Scientist: The target is a bacterial PKD domain-containing protein.

Target sequence: MRANAACGVSRLFQCARVDRVRRHDSDHGFAAPAPAPAPAPPPVTPSVTITSHLISGGPGTARQEWGFTATCNVTCTSYDWDFGDGATSFDSRADEQHAYTKKGKFRVTVTAKRSTSGGDPIVGTLDITIQ

Starting binder sequence: SPPYTIISFTNKKGERVELIMDTDDPLIVEFVRSLIRYYKLGDPERVLELYRRLEKEGKRLNLRIRYKGMEYIALRPLTAKEIREVVKELIENQ

A model of the two together, with the target as the first chain:
């Protein structure tokens, strides 16, 4: 019986190897049980902010790779990223990377999701200009 | 350079999948987004509408997939039905 795990869509596709950038999967390391938490701080309005940095390429190059970091002021569990050029990353981490191949102004949107009991998703945006 | 769009997601085994689409056509892009929402979250919004519009317009997708260090290159442009089958299989990892 053929195992389709390595080429799970092989009916419609040919397989090729790809150059692989080394990535650390997020380590879900667990600390020892913590002591009882301090009294809760005053309520805050949930928010998420995006910061960015250039990873490779630069003004005028055909391709620019950018890193993005989402920072929640509450506990967030996963992140949907919309990079403004049609590209999207679903159920990702707070840190994401994206390569732009078009010049112009793009709105990066992150939707930070909380646990079922933690409340509604939180939306943040960042306008970026790719020159 | 020709337009392309990357959509990525985590399958049910917790592994990352990248869909590299040789298009920026909003109908195709939104259809793929809607399928991911449907198979991951059970959200059926716009899936059937976009499927029918793709079938009616006869649009097809040149697709590459990157998964676990392999690249899978579609042998022919995919129909709306084939796109749905592929996205479902990738998310469910069957």

Colleague: All structures and binding outcomes here are computed predictions, not measurements.

Scientist: The first step changes the binder with D24->I + M70->L + E71->D + E82->M. What happens?

Colleague: These span a loop, strand 4 and helix 3, with no contacts to assign because the starting binder has no reliable placement on the target. The variant ranks worse. It cannot be placed either, so contacts offer no explanation.

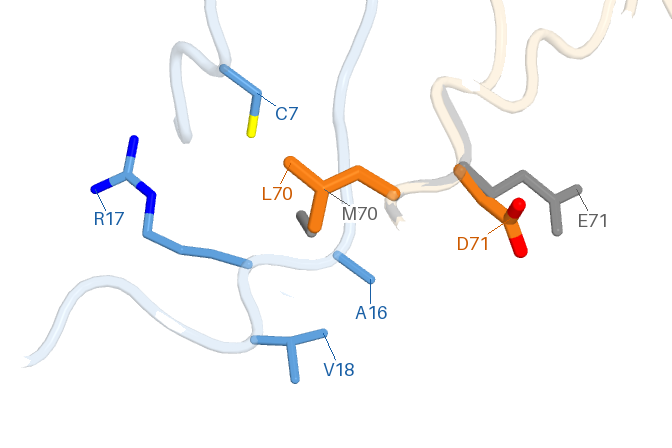
M70->L + E71->D near target C7, A16, R17 and V18, with the old binder overlaid on the new pose, old side chains gray, new ones orange and target residues blue. These views use one predicted model apiece and draw its polar contacts as dashes; the discussion ignores those that don't recur across predictions.

Scientist: From the start again, what about I6->K + L63->I + I65->W?

Colleague: These sit in strands 1 and 3, also without known partners. Computed binding goes down, and with placement still uncertain, the cause is unclear.

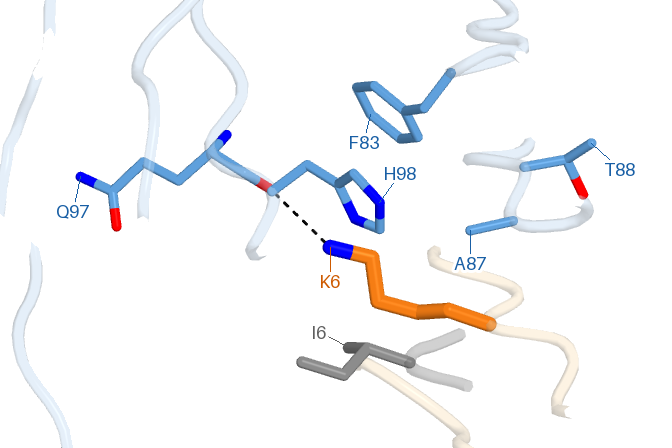
I6->K beside target F83, A87, T88, Q97 and H98.

Scientist: And I36->F alone?

Colleague: Binder I36, in helix 1, has no established contact. Computed binding rises sharply, making this the working design. The binder now has a defined position, with its F36 against target F90. The larger aromatic ring probably gives that phenylalanine a better surface to rest on.

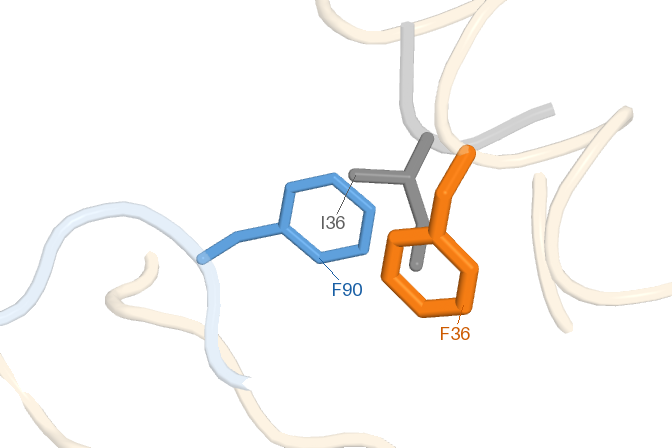
I36->F with target F90.

Scientist: What does S8->E + V29->I + R33->K + I73->T do?

Colleague: Binder S8, in strand 1, pairs its backbone with target T88 and F90 and hydrogen-bonds to S89. In helix 1, V29 touches target G86, while R33 forms a salt bridge with target D82 and a hydrogen bond with T88. Binder I73 pairs with the backbone of target Q14. The combination ranks far worse and loses its defined placement. Glutamate near target E96 might be repelled, but no change is isolated.

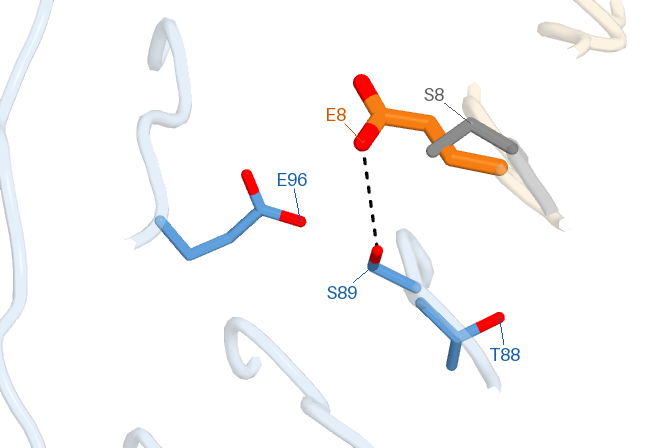
S8->E near target T88, S89 and E96.

Scientist: What about S8->A + V29->I + R33->N?

Colleague: The old contacts are those just described, with target D82, G86 and T88 through F90. By the model, this is far more likely to bind, and all three changes join the working design. Binder A8 keeps the backbone pairing and rests against target S89, I29 meets target G86, and N33 hydrogen-bonds to target T88 and the G86 backbone. The D82 salt bridge disappears, as do contacts from binder R66 and E89 to target V18 and V9. Compact side chains at 8 and 33 may help the strands fit together, though the credit is shared.

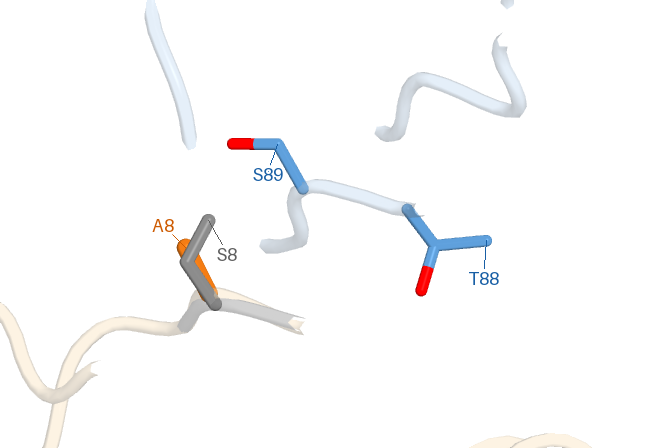
S8->A alongside target T88 and S89.

Scientist: How does L75->I fare?

Colleague: This binder loop residue has no consistent partner. The change is predicted to be tolerated, ranking about the same, and is not kept. Binder I75 pairs with the target L12 backbone and touches L12, F13 and Q14, while binder N33 and I73 gain packing against target T88 and A16. Extra contacts need not mean better predicted binding.

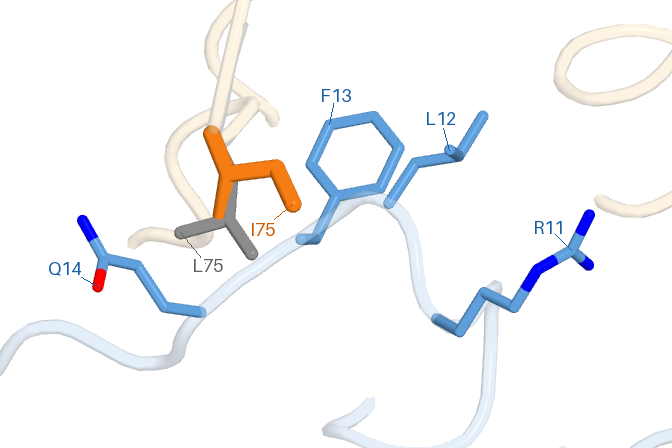
L75->I near target R11, L12, F13 and Q14, with the old binder overlaid on the new pose.

Scientist: Next is F9->W + I29->T + F36->L + K40->I.

Colleague: Binder F9, F36 and K40 surround target F90, K40 also makes a salt bridge to target D91, and I29 touches target G86. Computed binding falls steeply. The replacements still reach F90, but the salt bridge goes and T29 only grazes G86. Binder I7 loses target F90, and binder R16 its bond to D91, despite new contacts from binder T10, N33 and R66. A poorer fit around target F90 and D91 may be responsible.

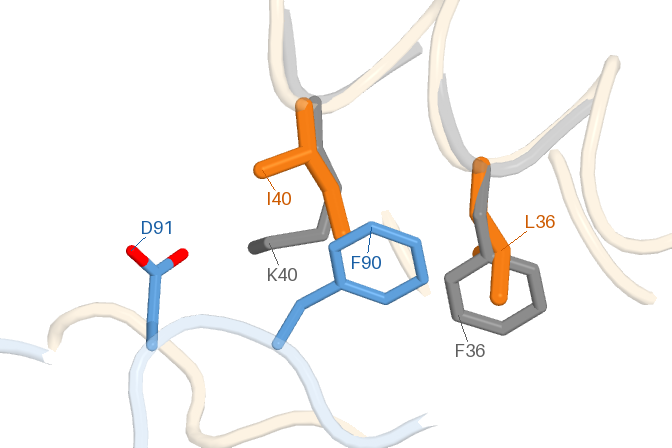
K40->I + F36->L by target F90 and D91, with the old binder overlaid on the new pose.

Scientist: And I29->R + N33->F + K40->L?

Colleague: These helix 1 residues together contact target G86, T88, F90 and D91. The step is predicted to be very damaging, with no reliable placement. Likely costs include losing the asparagine's hydrogen bonds and the lysine's charge, and crowding target G86.

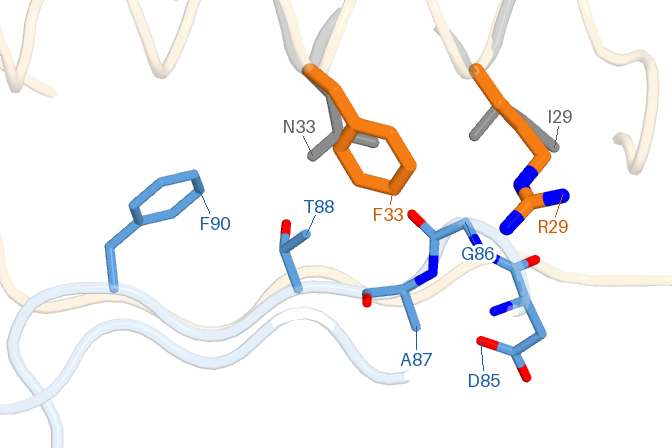
N33->F + I29->R overlaid on the earlier pose, near target D85 through T88 and F90.

Scientist: What comes of T5->S + R16->N + I29->T?

Colleague: Binder T5 lies against target G86 and A87, and I29 against G86. From strand 2, binder R16 hydrogen-bonds to target S89 and the backbones of F90 and D91. This ranks far worse, and the placement becomes uncertain. Asparagine may be too short to replace arginine's bonds, while the other changes remove packing surface.

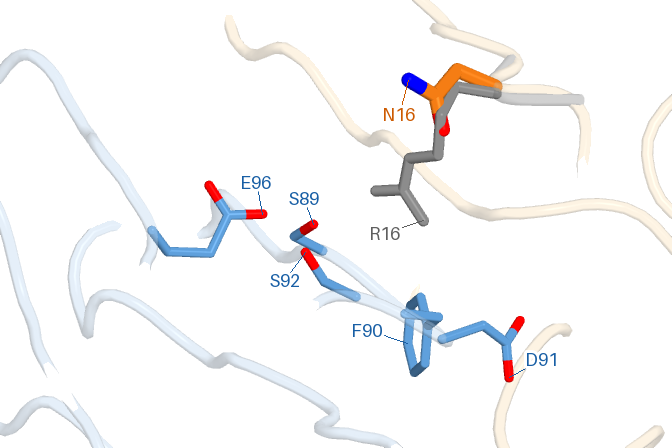
R16->N overlaid on the earlier pose, near target S89 through S92 and E96.

Scientist: How about T10->K + D24->E + F36->V + K40->Y?

Colleague: Binder T10 touches target D91 and bonds to its backbone, D24 brushes target K102, and F36 and K40 flank target F90, with K40 also pairing with D91. The model finds binding far less likely and gives no dependable arrangement. Losing both the ring at 36 and the salt bridge is a plausible cause.

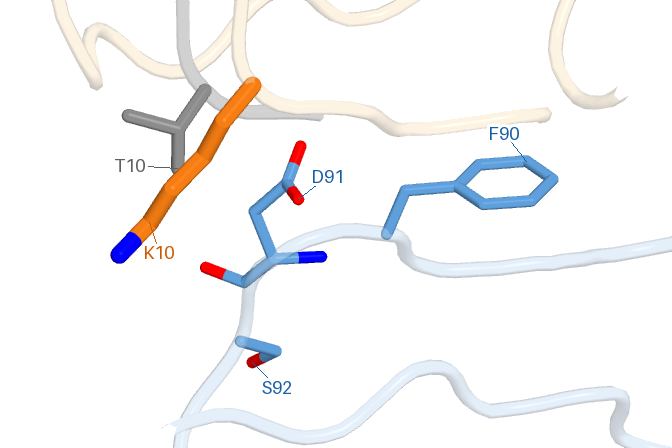
T10->K overlaid on the earlier pose, beside target F90, D91 and S92.

Scientist: And F9->E + R16->F + D24->G + I29->V?

Colleague: Binder F9 touches target F90, R16 bonds to target S89 through D91, D24 skims target K102, and I29 meets target G86. Computed binding drops heavily, leaving no trustworthy contacts. Placing a charge beside F90 and removing arginine's hydrogen-bond donors could both contribute.

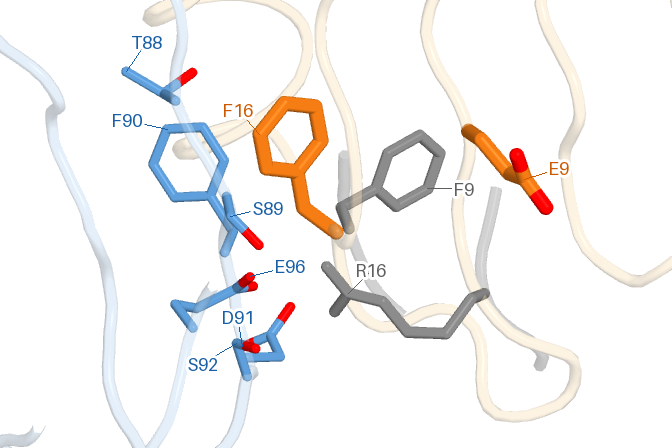
R16->F + F9->E overlaid on the earlier pose, near target T88 through S92 and E96.

Scientist: What happens with I6->L + I7->G + A8->F + R16->N?

Colleague: Binder I6 and A8 pair with the target backbone at T88, and A8 also at F90. Binder I7 touches F90, and R16 bonds alongside. The variant ranks far worse and has no settled position. Glycine may loosen the pairing strand, and phenylalanine may crowd it.

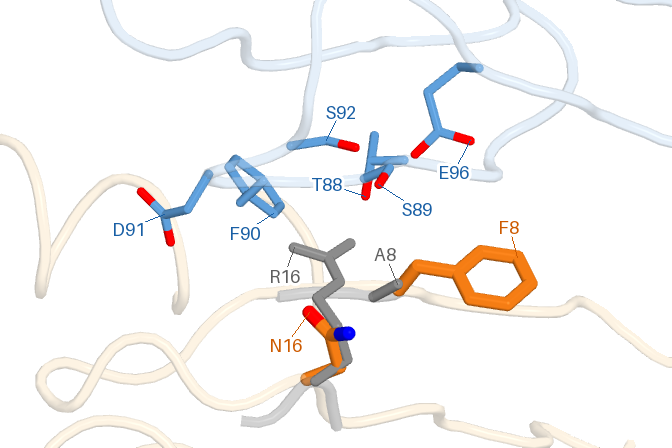
A8->F + R16->N overlaid on the earlier pose, near target T88 through S92 and E96.

Scientist: What about E15->Y + L41->Y + I73->H + L75->I?

Colleague: Binder L41, in helix 1, only grazes target D80, and the others have no consistent partners in the working design. The step is predicted to be advantageous, and all four changes carry forward. Binder Y41 hydrogen-bonds to target D80 and K113 and lies against F90, while the other three still make no lasting contact. Tyrosine's ring and hydroxyl probably explain the gain, though no variant isolates it.

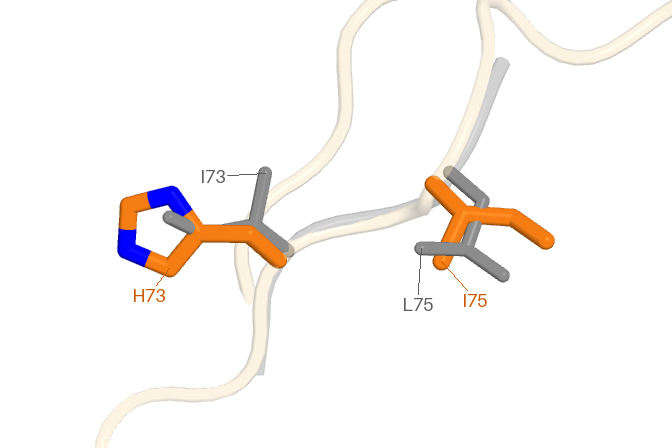
L75->I + I73->H, with no target residue near enough to draw.

Scientist: Then T5->S + N33->R + F36->I + R84->I?

Colleague: Binder T5 touches target G86 and A87, N33 bonds to target G86 and T88, and F36 meets target F90. Binder R84, in helix 3, has no regular partner. Predicted binding is much poorer, and the placement is lost. Undoing I36->F is a natural suspect, given its earlier effect alone.

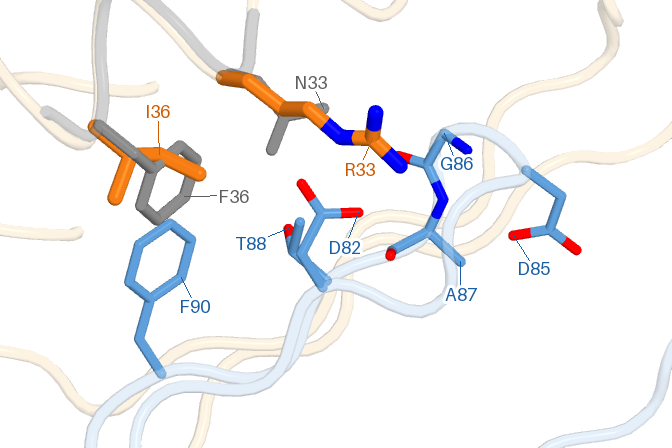
N33->R + F36->I overlaid on the earlier pose, near target D82, G86, T88 and F90.

Scientist: What does I7->V do by itself?

Colleague: Binder I7 rests against target F90. The ranking is essentially unchanged, so the working design keeps isoleucine. Valine still reaches F90, suggesting that either branched hydrophobic side chain serves.

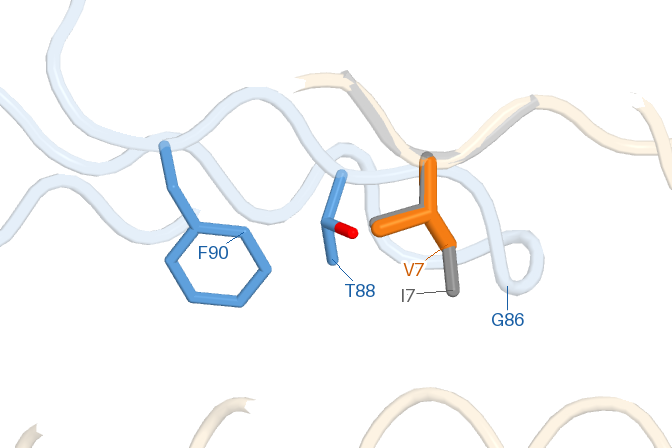
I7->V near target G86, T88 and F90, with the old binder overlaid on the new pose.

Scientist: And A8->W + F9->Y + N33->H?

Colleague: Binder A8 pairs with the target strand and touches its S89, F9 now only brushes target F90 and D91, and N33 bonds to target G86 and T88. This is predicted to be severely damaging, with no clear docking position. Tryptophan may be too bulky where alanine and serine fit.

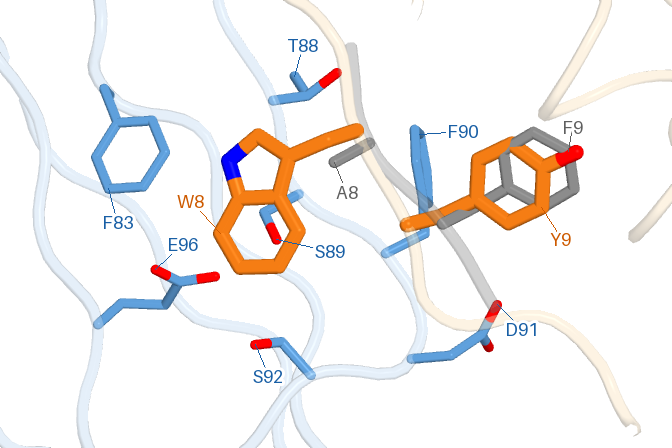
A8->W + F9->Y overlaid on the earlier pose, near target F83, T88 through S92 and E96.

Scientist: How does I6->R + F9->P + R16->T fare?

Colleague: Binder I6 pairs with target T88, F9 lightly touches target F90 and D91, and R16 bonds to target S89 through D91. It ranks far worse and cannot be placed reliably. Proline may distort strand 1, and threonine lacks arginine's reach.

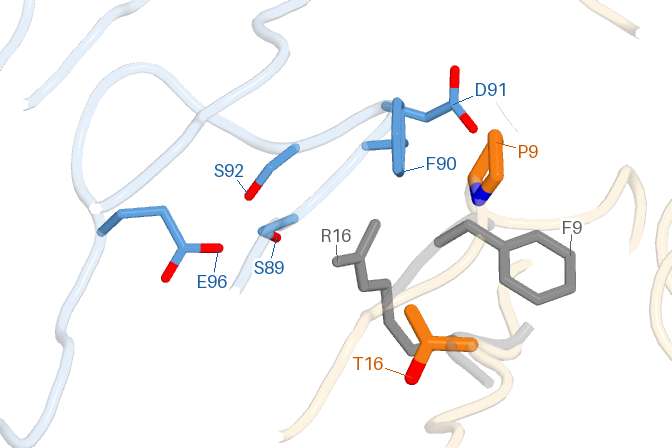
R16->T + F9->P overlaid on the earlier pose, near target S89 through S92 and E96.

Scientist: Which design is best overall?

Colleague: The one carrying S8->A + E15->Y + V29->I + R33->N + I36->F + L41->Y + I73->H + L75->I. It ranks far better than the start, with a confidently predicted interface.

Its sequence: SPPYTIIAFTNKKGYRVELIMDTDDPLIIEFVNSLFRYYKYGDPERVLELYRRLEKEGKRLNLRIRYKGMEYHAIRPLTAKEIREVVKELIENQ

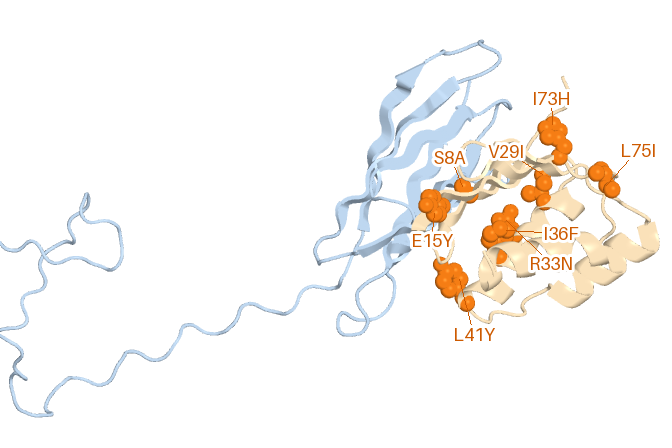
The whole final complex, with the target pale blue, the binder pale orange and side chains that differ from the start as orange spheres.

Scientist: So what does this target want from a binder?

Colleague: The predictions favor a strand that pairs with target T88 and F90 through the backbone of binder positions 6 and 8, with a small side chain at 8. They also favor enclosing target F90 with phenylalanine at 36, the only change to improve the ranking on its own, along with isoleucine or valine at 7, lysine at 40 and tyrosine at 41.

Around that core, the favored binder supplies polar partners: K40 and T10 for target D91, Y41 for target D80 and K113, N33 for target G86 and T88, and the long R16 for target S89 through D91. Binder T5 and I29 cover target G86.

The warnings come from combined changes, so each is tentative. The predictions favor avoiding bulk or charge at 8, glycine or proline in the pairing strand, smaller aliphatic residues at 36, and loss of the arginine at 16 or the lysine at 40.